# Mutating an antibody Fv against a VOC family protein

The target was a VOC family protein from Mycobacteriaceae.

Target sequence: MSVLRVLHLPEFYFGDDAVVAAFDDAGLGVLVAALEQAHVHGASQIEHPGHAHHFLVQASAADLELRADRVRWRLDRATITEMIDKLAALKHGTSGHHYVDIDTPAKTLVLSLNEYLDTSWINTPTVNL

Starting Fv, with heavy (HC) and light (LC) chains each numbered sequentially: VH: QVQLQQSGAELVRPGASVTLSCKASGYNSTIYTMHWVKQTPVHGLEWIGTIELDFGMSAYNQKFKGKAILTAGKSSSTAYMELRSLTSEDSAVYYCTGFKSGIEYWGQGTLVTVSA VL: DVVMTQTPLSLPVSLGDQASISCRSSQSLLRSSGENLLHWYLQKPGQSPNLLIYKGSNRSSGVPDRFSGSGSGTDFTLKISRVEAEDLGVYFCSQERLSPQTFGGGTKLEIK

Here is the predicted structure of the unmutated complex.
């Protein structure tokens, strides 16, 4: 199953909030395909029970809206091209990230491959129990 | 007014593991993301990895993947770093760092000495 | 990895002198937003590093205005207009533009 997780994280990037899109290799592929479809057709979506992604091309500055059941990606075409290029660059490595400027809900979108995906506290030895 | 308090110095044998801790304390001290940094005379300062504390999500410098394991503590604003299969190359001062309200805080450092 | 090269390695000064420290990165640290993801730290003897300048030119809270950062892209400079005794220590630059984050080798500011 592919992983594509989008979180608004407080004080994440040198004291600033960031939106982190964390994905595995399969999730990267799904995200690129959705961006390519949106670039061609003006819109696209990734359907997933419980968490959908909707992509819309717009003229104004890129933004994301994070709702309980969906992420809405409203992207200008220049940002879509930038994201596709940066995601293609990530494919050549095992893990890593790139930054993309957005307007809301934070000024920075982090595109993160094979990072920030594990839930290591679930497997942490109980130290304070 | 935030302080990052690190665990005390460690003297350990090669092949062993050690776990270091870092905890934020003070007024309004919730830290959401902590970073670990290694300092040696030979290599200077090196980023080890980052942990987001609400979800226990981490990213690592590939150089330290498998050597360091970052975990979130059950207590608020607490992080742990396990260093595994210690060698003399792991002898260093280890720092944790994080931001709160636009200010970057560093722990006092933990000296790890690996000696036969 | 992005290599951060600092010059000089050692900078002897008299109190009251101006000091200038250079940091050069192997890749551009400039974002499309116009921000440079280059930071400066001071590590005083026996202490942890402390942030002085972030994103090229912004002083961290509590840092005196005798410290200034300039430059863009690959070449950056930290200047101290009038060195005081409390300014002595090792200065590091760092970048956070590309993973992994990397640091310069340091510049020791010391009294002649």
């Amino acid at each position: 199953m592919s992983v594509l997780r989008v979180l608004h994280l407080p004080e994440f990037y040198f004291g600033d909030d960031a939106v982190v899109a964390a994905f595995d290799d399969a999730g990267l592929g799904v995200l690129v395909a959705a961006l390519e479809q949106a670039h061609v057709h003006g819109a696209s979506q990734i359907e997933h029970p419980g968490h959908a992604h909707h992509f819309l091309v717009q003229a104004s500055a890129a933004d994301l809206e994070l709702r309980a059941d969906r992420v809405r990606w409203r992207l200008d075409r220049a940002t879509i091209t930038e994201m596709i290029d940066k995601l293609a660059a990530l494919k050549h490595g095992t893990s890593g990230h790139h930054y993309v400027d957005i307007d809301t809900p934070a000024k920075t979108l982090v595109l993160s491959l094979n990072e920030y995906l594990d839930t290591s506290w679930i497997n942490t030895p109980t130290v304070n129990l | 007014q935030v302080q990052l308090q690190q665990s005390g110095a460690e003297l350990v044998r090669p092949g062993a593991s050690v776990t270091l801790s870092c905890k934020a304390s003070g007024y309004n001290s919730t830290i959401y993301t902590m970073h670990w940094v290694k300092q040696t005379p030979v290599h200077g300062l090196e980023w080890i990895g980052t942990i987001e504390l609400d979800f226990g999500m981490s990213a690592y410098n590939q150089k330290f993947k498998g050597k360091a394991i970052l975990t979130a503590g059950k207590s608020s604003s607490t992080a742990y770093m396990e260093l595994r299969s210690l060698t003399s190359e792991d002898s260093a001062v280890y720092y944790c760092t994080g931001f709160k309200s636009g200010i970057e805080y560093w722990g006092q450092g933990t000296l790890v000495t690996v000696s036969a | 990895d992005v290599v951060m090269t600092q010059t000089p390695l050692s900078l002897p000064v008299s109190l009251g002198d101006q000091a200038s420290i250079s940091c050069r990165s192997s890749q551009s640290l400039l974002r499309s937003s116009g921000e440079n993801l280059l930071h400066w730290y001071l590590q005083k003897p026996g202490q942890s590093p402390n942030l002085l300048i972030y994103k090229g030119s912004n002083r961290s809270s509590g840092v005196p205005d005798r410290f200034s950062g300039s430059g863009s892209g690959t070449d950056f400079t930290l200047k101290i207009s009038r060195v005081e005794a409390e300014d002595l220590g090792v200065y590091f630059c760092s970048q956070e533009r590309l993973s992994p984050q990397t640091f310069g080798g340091g510049t020791k500011l010391e009294i002649k």

All structures and outcomes here were computed, not measured.

## Trial 1: HC S101V

Predicted affinity after HC S101V was essentially unchanged, so the starting Fv remained the working design. Serine and valine both made a backbone hydrogen bond to target Glu11, suggesting that the hydroxyl was dispensable.

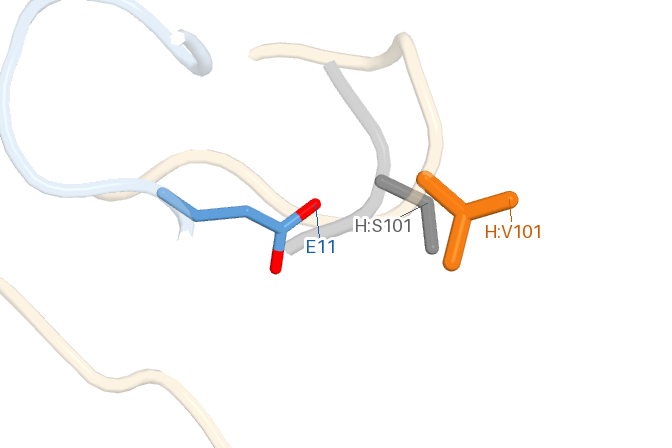
HC S101V beside target Glu11, with the old side chain gray, the new one orange and the target blue. In every panel, a dashed line is a polar contact in that particular model; the description keeps to bonds found in a majority of the models.

## Trial 2: HC S58G, LC R97V

For HC S58G with LC R97V, the prediction was weaker binding. HC Gly58 kept the backbone hydrogen bond with target Tyr116. LC Val97 removed a positive charge near target Lys86 but only grazed target His97 and His98. Neither that relief nor new contacts nearby explained the decline.

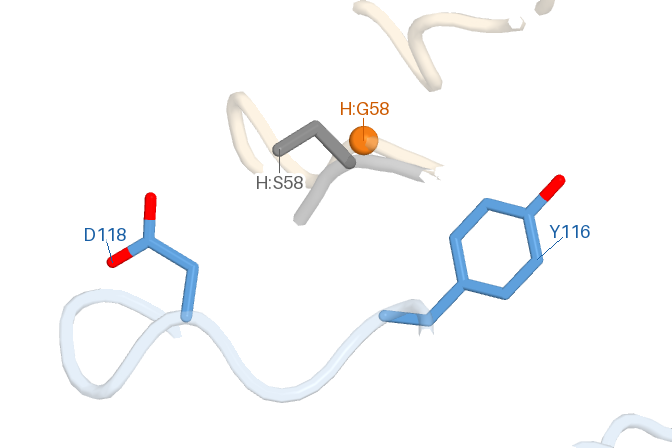
HC S58G with target Tyr116 and Asp118.

## Trial 3: HC S101Y

Following HC S101Y, the target was predicted to be bound less well than by the working design. The backbone hydrogen bond to target Glu11 survived. Since valine had been tolerated, the larger ring may have been harder to accommodate.

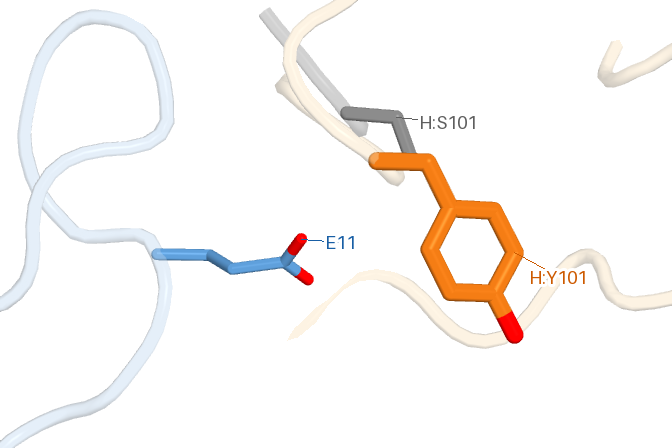
HC S101Y beside target Glu11.

## Trial 4: HC S58N

Carrying HC S58N, the binder formed a much weaker modelled interaction than the working design. Serine's backbone hydrogen bond with target Tyr116 disappeared, and asparagine merely brushed target Glu115 and Tyr116. The new side chain probably disturbed the local main-chain alignment.

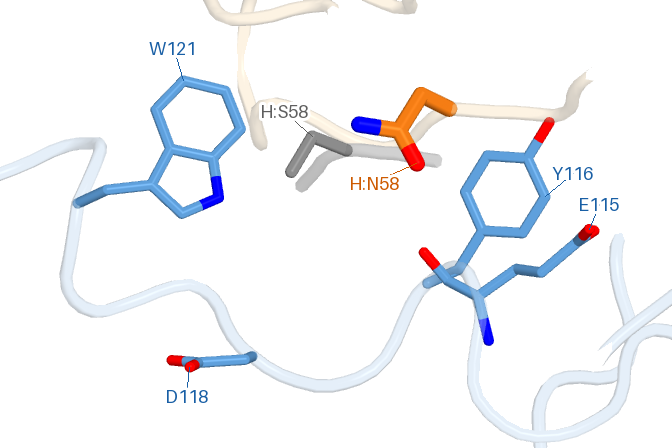
HC S58N with target Glu115, Tyr116, Asp118 and Trp121.

## Trial 5: HC G56K, M57P, F99G

In predicted binding, HC G56K, M57P and F99G together were a large step backward. HC Gly56 had skimmed target Asp118, HC Met57 had rested against target Leu7 and Tyr116, and HC Phe99 against target Phe14 and Gly15. The mutant could not be placed reliably, leaving its contacts unknown. Changes involving glycine and proline may have reshaped both loops.

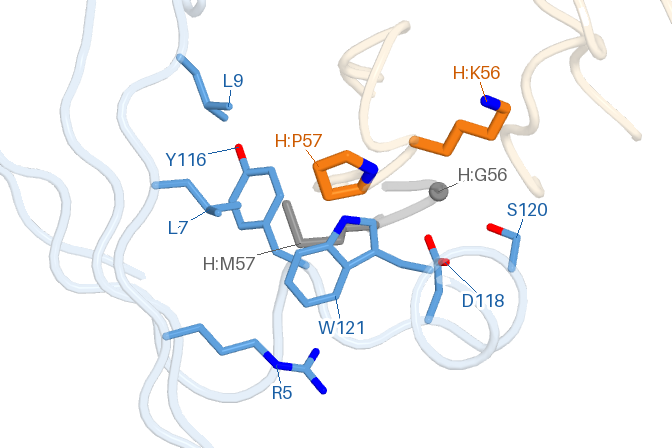
HC M57P and G56K near target Leu7, Tyr116, Asp118 and Trp121.

## Trial 6: HC T33V, S58K, LC L37E

Introducing HC T33V and S58K with LC L37E sharply lowered predicted affinity. HC Val33 still met target Phe12, while HC Lys58 kept its backbone bond and added a salt bridge to target Asp118. LC Glu37 replaced leucine against target Tyr13. Burying a charge there could have been costly, but no mutation was isolated.

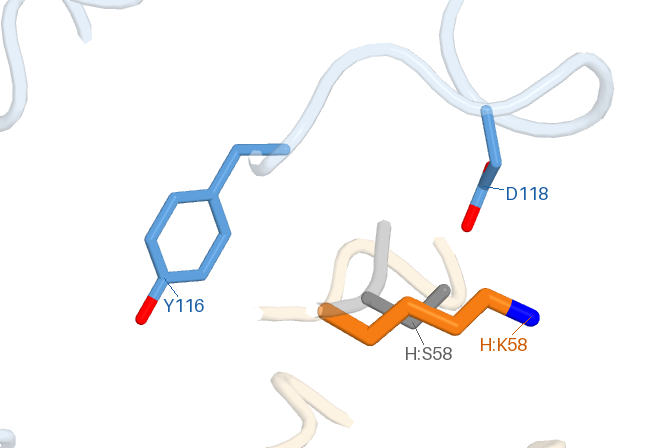
HC S58K with target Tyr116 and Asp118.

## Trial 7: HC M57V, LC E96N, S99G

Computed affinity after HC M57V with LC E96N and S99G stayed about level, and none was kept. HC Val57 retained target Tyr116 and traded target Leu7 for Trp121. LC Asn96 lay against target Tyr13 and Phe14 as glutamate had, while LC Gly99 gave up most contact with target His97. Small gains and losses may have cancelled.

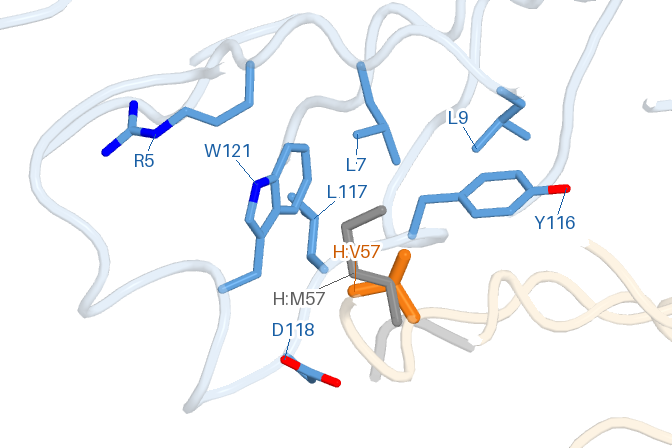
HC M57V among target Leu7, Tyr116 and Trp121.

## Trial 8: LC S33N, S99G

For LC S33N with S99G, the computed call was far worse. LC Asn33 touched target Asp101 but lost serine's backbone hydrogen bond to it, and LC Gly99 again had little hold on target His97. Glycine had been tolerated in trial 7, which cast suspicion on S33N, although the accompanying mutations differed.

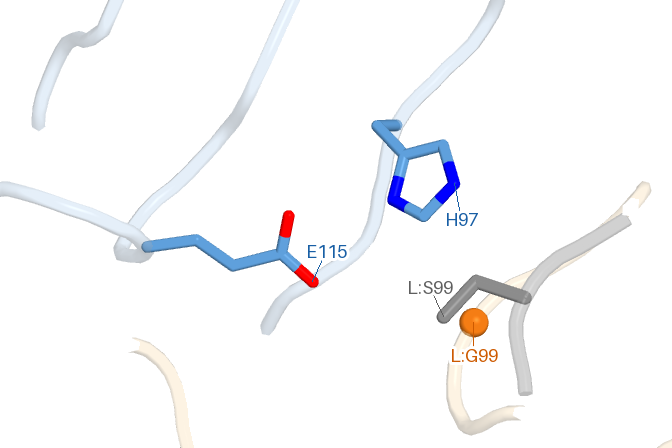
LC S99G with target His97 and Glu115.

## Trial 9: HC M57L, LC S32K, L37Y

Following HC M57L with LC S32K and L37Y, binding was expected to be poorer than the working design's. HC Leu57 kept target Tyr116 and exchanged target Leu7 for Asp118. Where serine had hardly reached the target, LC Lys32 formed hydrogen bonds to its Thr79 and Asp101 and a salt bridge to its Glu82. LC Tyr37, however, lost leucine's contact with target Tyr13, possibly outweighing those gains.

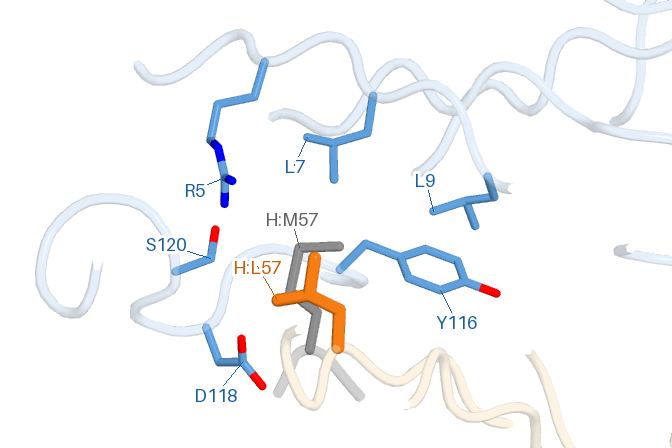
HC M57L near target Leu7, Tyr116 and Asp118.

## Trial 10: HC S58P, LC E96M

In modelled binding, HC S58P with LC E96M was an improvement, and both entered the working design. HC Pro58 preserved the backbone bond with target Tyr116, presumably through its carbonyl, and may have stiffened that segment. LC Met96 met target Tyr13 and Phe14 as glutamate had, but without a charge beside their rings. LC Arg31 also gained a salt bridge to target Asp16. Credit could not be divided between the mutations.

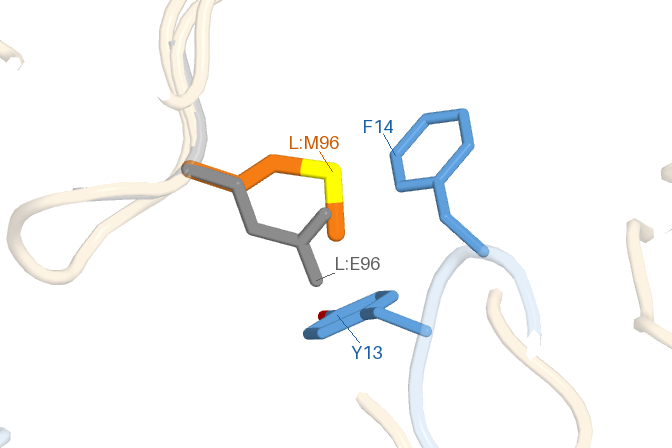
LC E96M with target Tyr13 and Phe14, the old binder overlaid on the new pose.

## Trial 11: HC T33L, E104Q, LC R97D

With HC T33L and E104Q plus LC R97D, the predicted interaction was weaker than the working design's. HC Leu33 stayed on target Phe12, and HC Gln104 remained at the fringe of target Phe14. LC Arg97 had by now formed a salt bridge with target Asp101, which aspartate could not keep. That loss plausibly contributed, alongside lost hydrogen bonds from HC His35 and Tyr60.

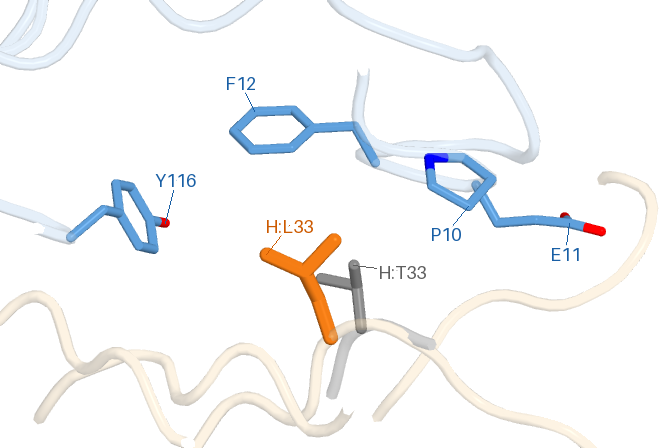
HC T33L with target Pro10, Glu11, Phe12 and Tyr116.

## Trial 12: HC F99A

Introducing HC F99A left predicted affinity about the same, and it was not adopted. Phenylalanine had contacted target Tyr13 and Phe14, whereas alanine reached only the latter. LC His39 and Met96 also lost contact with target Phe14. The contacts did not explain why this cost so little.

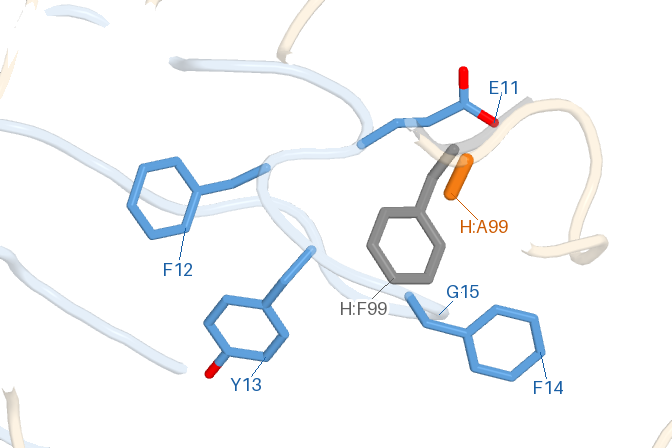
HC F99A beside the target loop from Glu11 to Gly15.

## Trial 13: HC M57L

Predicted affinity after HC M57L improved, and the mutation joined the working design. Methionine had touched target Leu7 and Tyr116; leucine nestled among target Tyr116, Leu117, Asp118 and Trp121. Its branched shape apparently suited this patch. The decline in trial 9 therefore probably reflected the LC mutations or the earlier background.

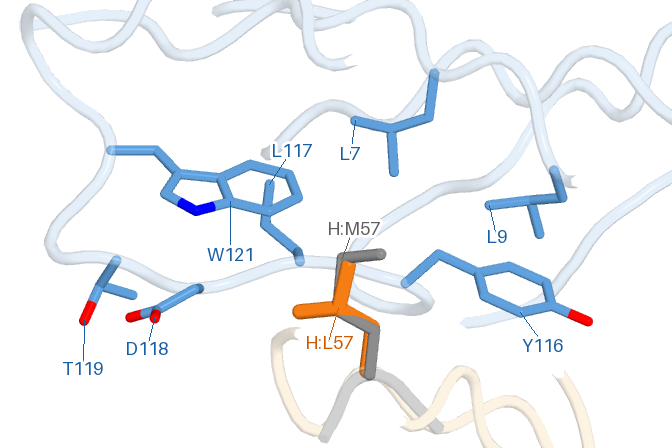
HC M57L among target Leu7, Tyr116, Leu117, Asp118 and Trp121.

## Trial 14: HC F99L, LC S33R, S99T

For HC F99L with LC S33R and S99T, the prediction was far weaker binding. HC Leu99 retained target Tyr13 and Phe14. LC Arg33 swapped serine's contact with target Lys107 for bonds to target Asp101 and Thr108, including a salt bridge. LC Thr99 kept a hydrogen bond to target His97 but lost target Tyr99. The binder also shifted, separating HC His35 and Thr50 from their contacts with target Phe12, which may have cost more than the new bonds returned.

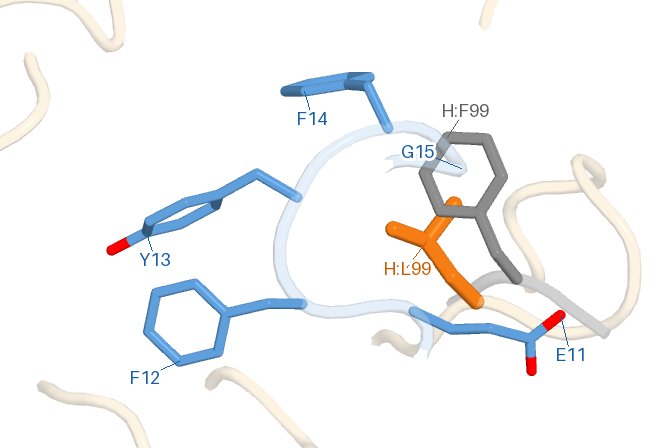
HC F99L beside target Phe12, Tyr13 and Phe14.

## Trial 15: HC F55Y, F99W, LC S32T

Following HC F55Y and F99W with LC S32T, the target was predicted to be bound better, and all three were carried forward. HC Phe55 had touched target Leu129; tyrosine lay against target Leu7, Leu9, Trp121 and Thr124 and hydrogen-bonded to the backbone of target Val127. HC Trp99 gave up target Tyr13 but spanned target Glu11, Phe14 and Gly15. LC Thr32 kept serine's bonds to target Asp101. The two aromatic changes seemed the likeliest contributors, though neither was tested alone.

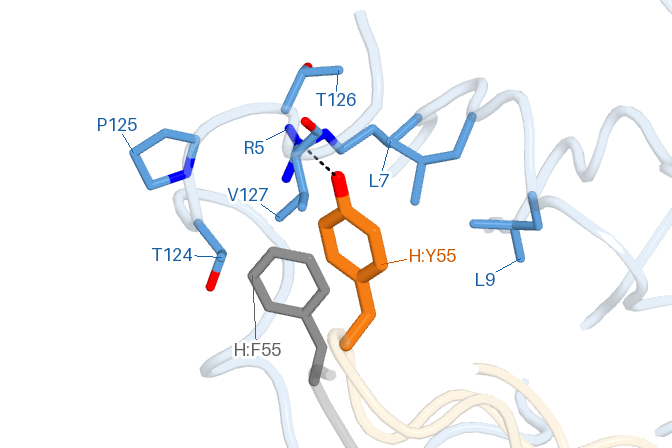
HC F55Y with target Leu7, Leu9, Thr124 and Val127.

## Trial 16: HC L57V, LC E35M

Carrying HC L57V and LC E35M, the binder made a far weaker modelled interaction than the working design. HC Leu57 had by then rested only on target Trp121, while valine also reached target Tyr116, Leu117 and Asp118. LC Met35 removed a negative charge near target Asp16 but found no lasting contact. Losses elsewhere may have mattered more: HC Trp47, Thr50 and Tyr55 parted from target Phe14, Phe12 and Thr124, respectively.

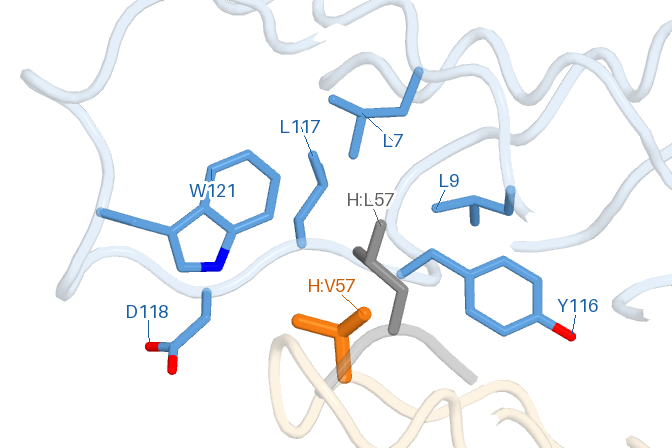
HC L57V among target Tyr116, Leu117, Asp118 and Trp121.

## The resulting design

The best design came from trial 15 and was predicted to bind far better than the start. It carried HC F55Y, M57L, S58P and F99W, with LC S32T and E96M.

Final sequence: VH: QVQLQQSGAELVRPGASVTLSCKASGYNSTIYTMHWVKQTPVHGLEWIGTIELDYGLPAYNQKFKGKAILTAGKSSSTAYMELRSLTSEDSAVYYCTGWKSGIEYWGQGTLVTVSA VL: DVVMTQTPLSLPVSLGDQASISCRSSQSLLRTSGENLLHWYLQKPGQSPNLLIYKGSNRSSGVPDRFSGSGSGTDFTLKISRVEAEDLGVYFCSQMRLSPQTFGGGTKLEIK

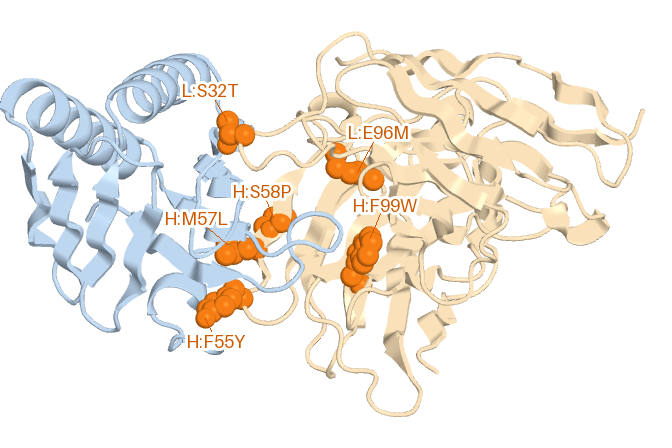
The final complex, with the target pale blue, the binder pale orange and side chains that differ from the start as orange spheres.

## What the target wants from a binder

Along the target loop from Glu11 to Gly15, the predictions favored aromatic and nonpolar partners, with tryptophan at HC 99 and methionine at LC 96, while leucine stayed at LC 37. Around target Leu7, Tyr116 and Trp121, they favored tyrosine at HC 55, leucine at HC 57 and proline at HC 58. Only the gain from HC Leu57 was isolated.

The target's Asp16 and Asp101 were met by positive LC Arg31, Lys55 and Arg97, with a small hydroxyl-bearing residue at LC 32.

The predictions argued against asparagine at HC 58 and tyrosine at HC 101 and, less certainly, against replacing LC Ser33, Leu37 or Arg97. Added salt bridges did not guarantee a predicted gain, and designs that lost contacts to target Phe12 without making new ones there fared poorly.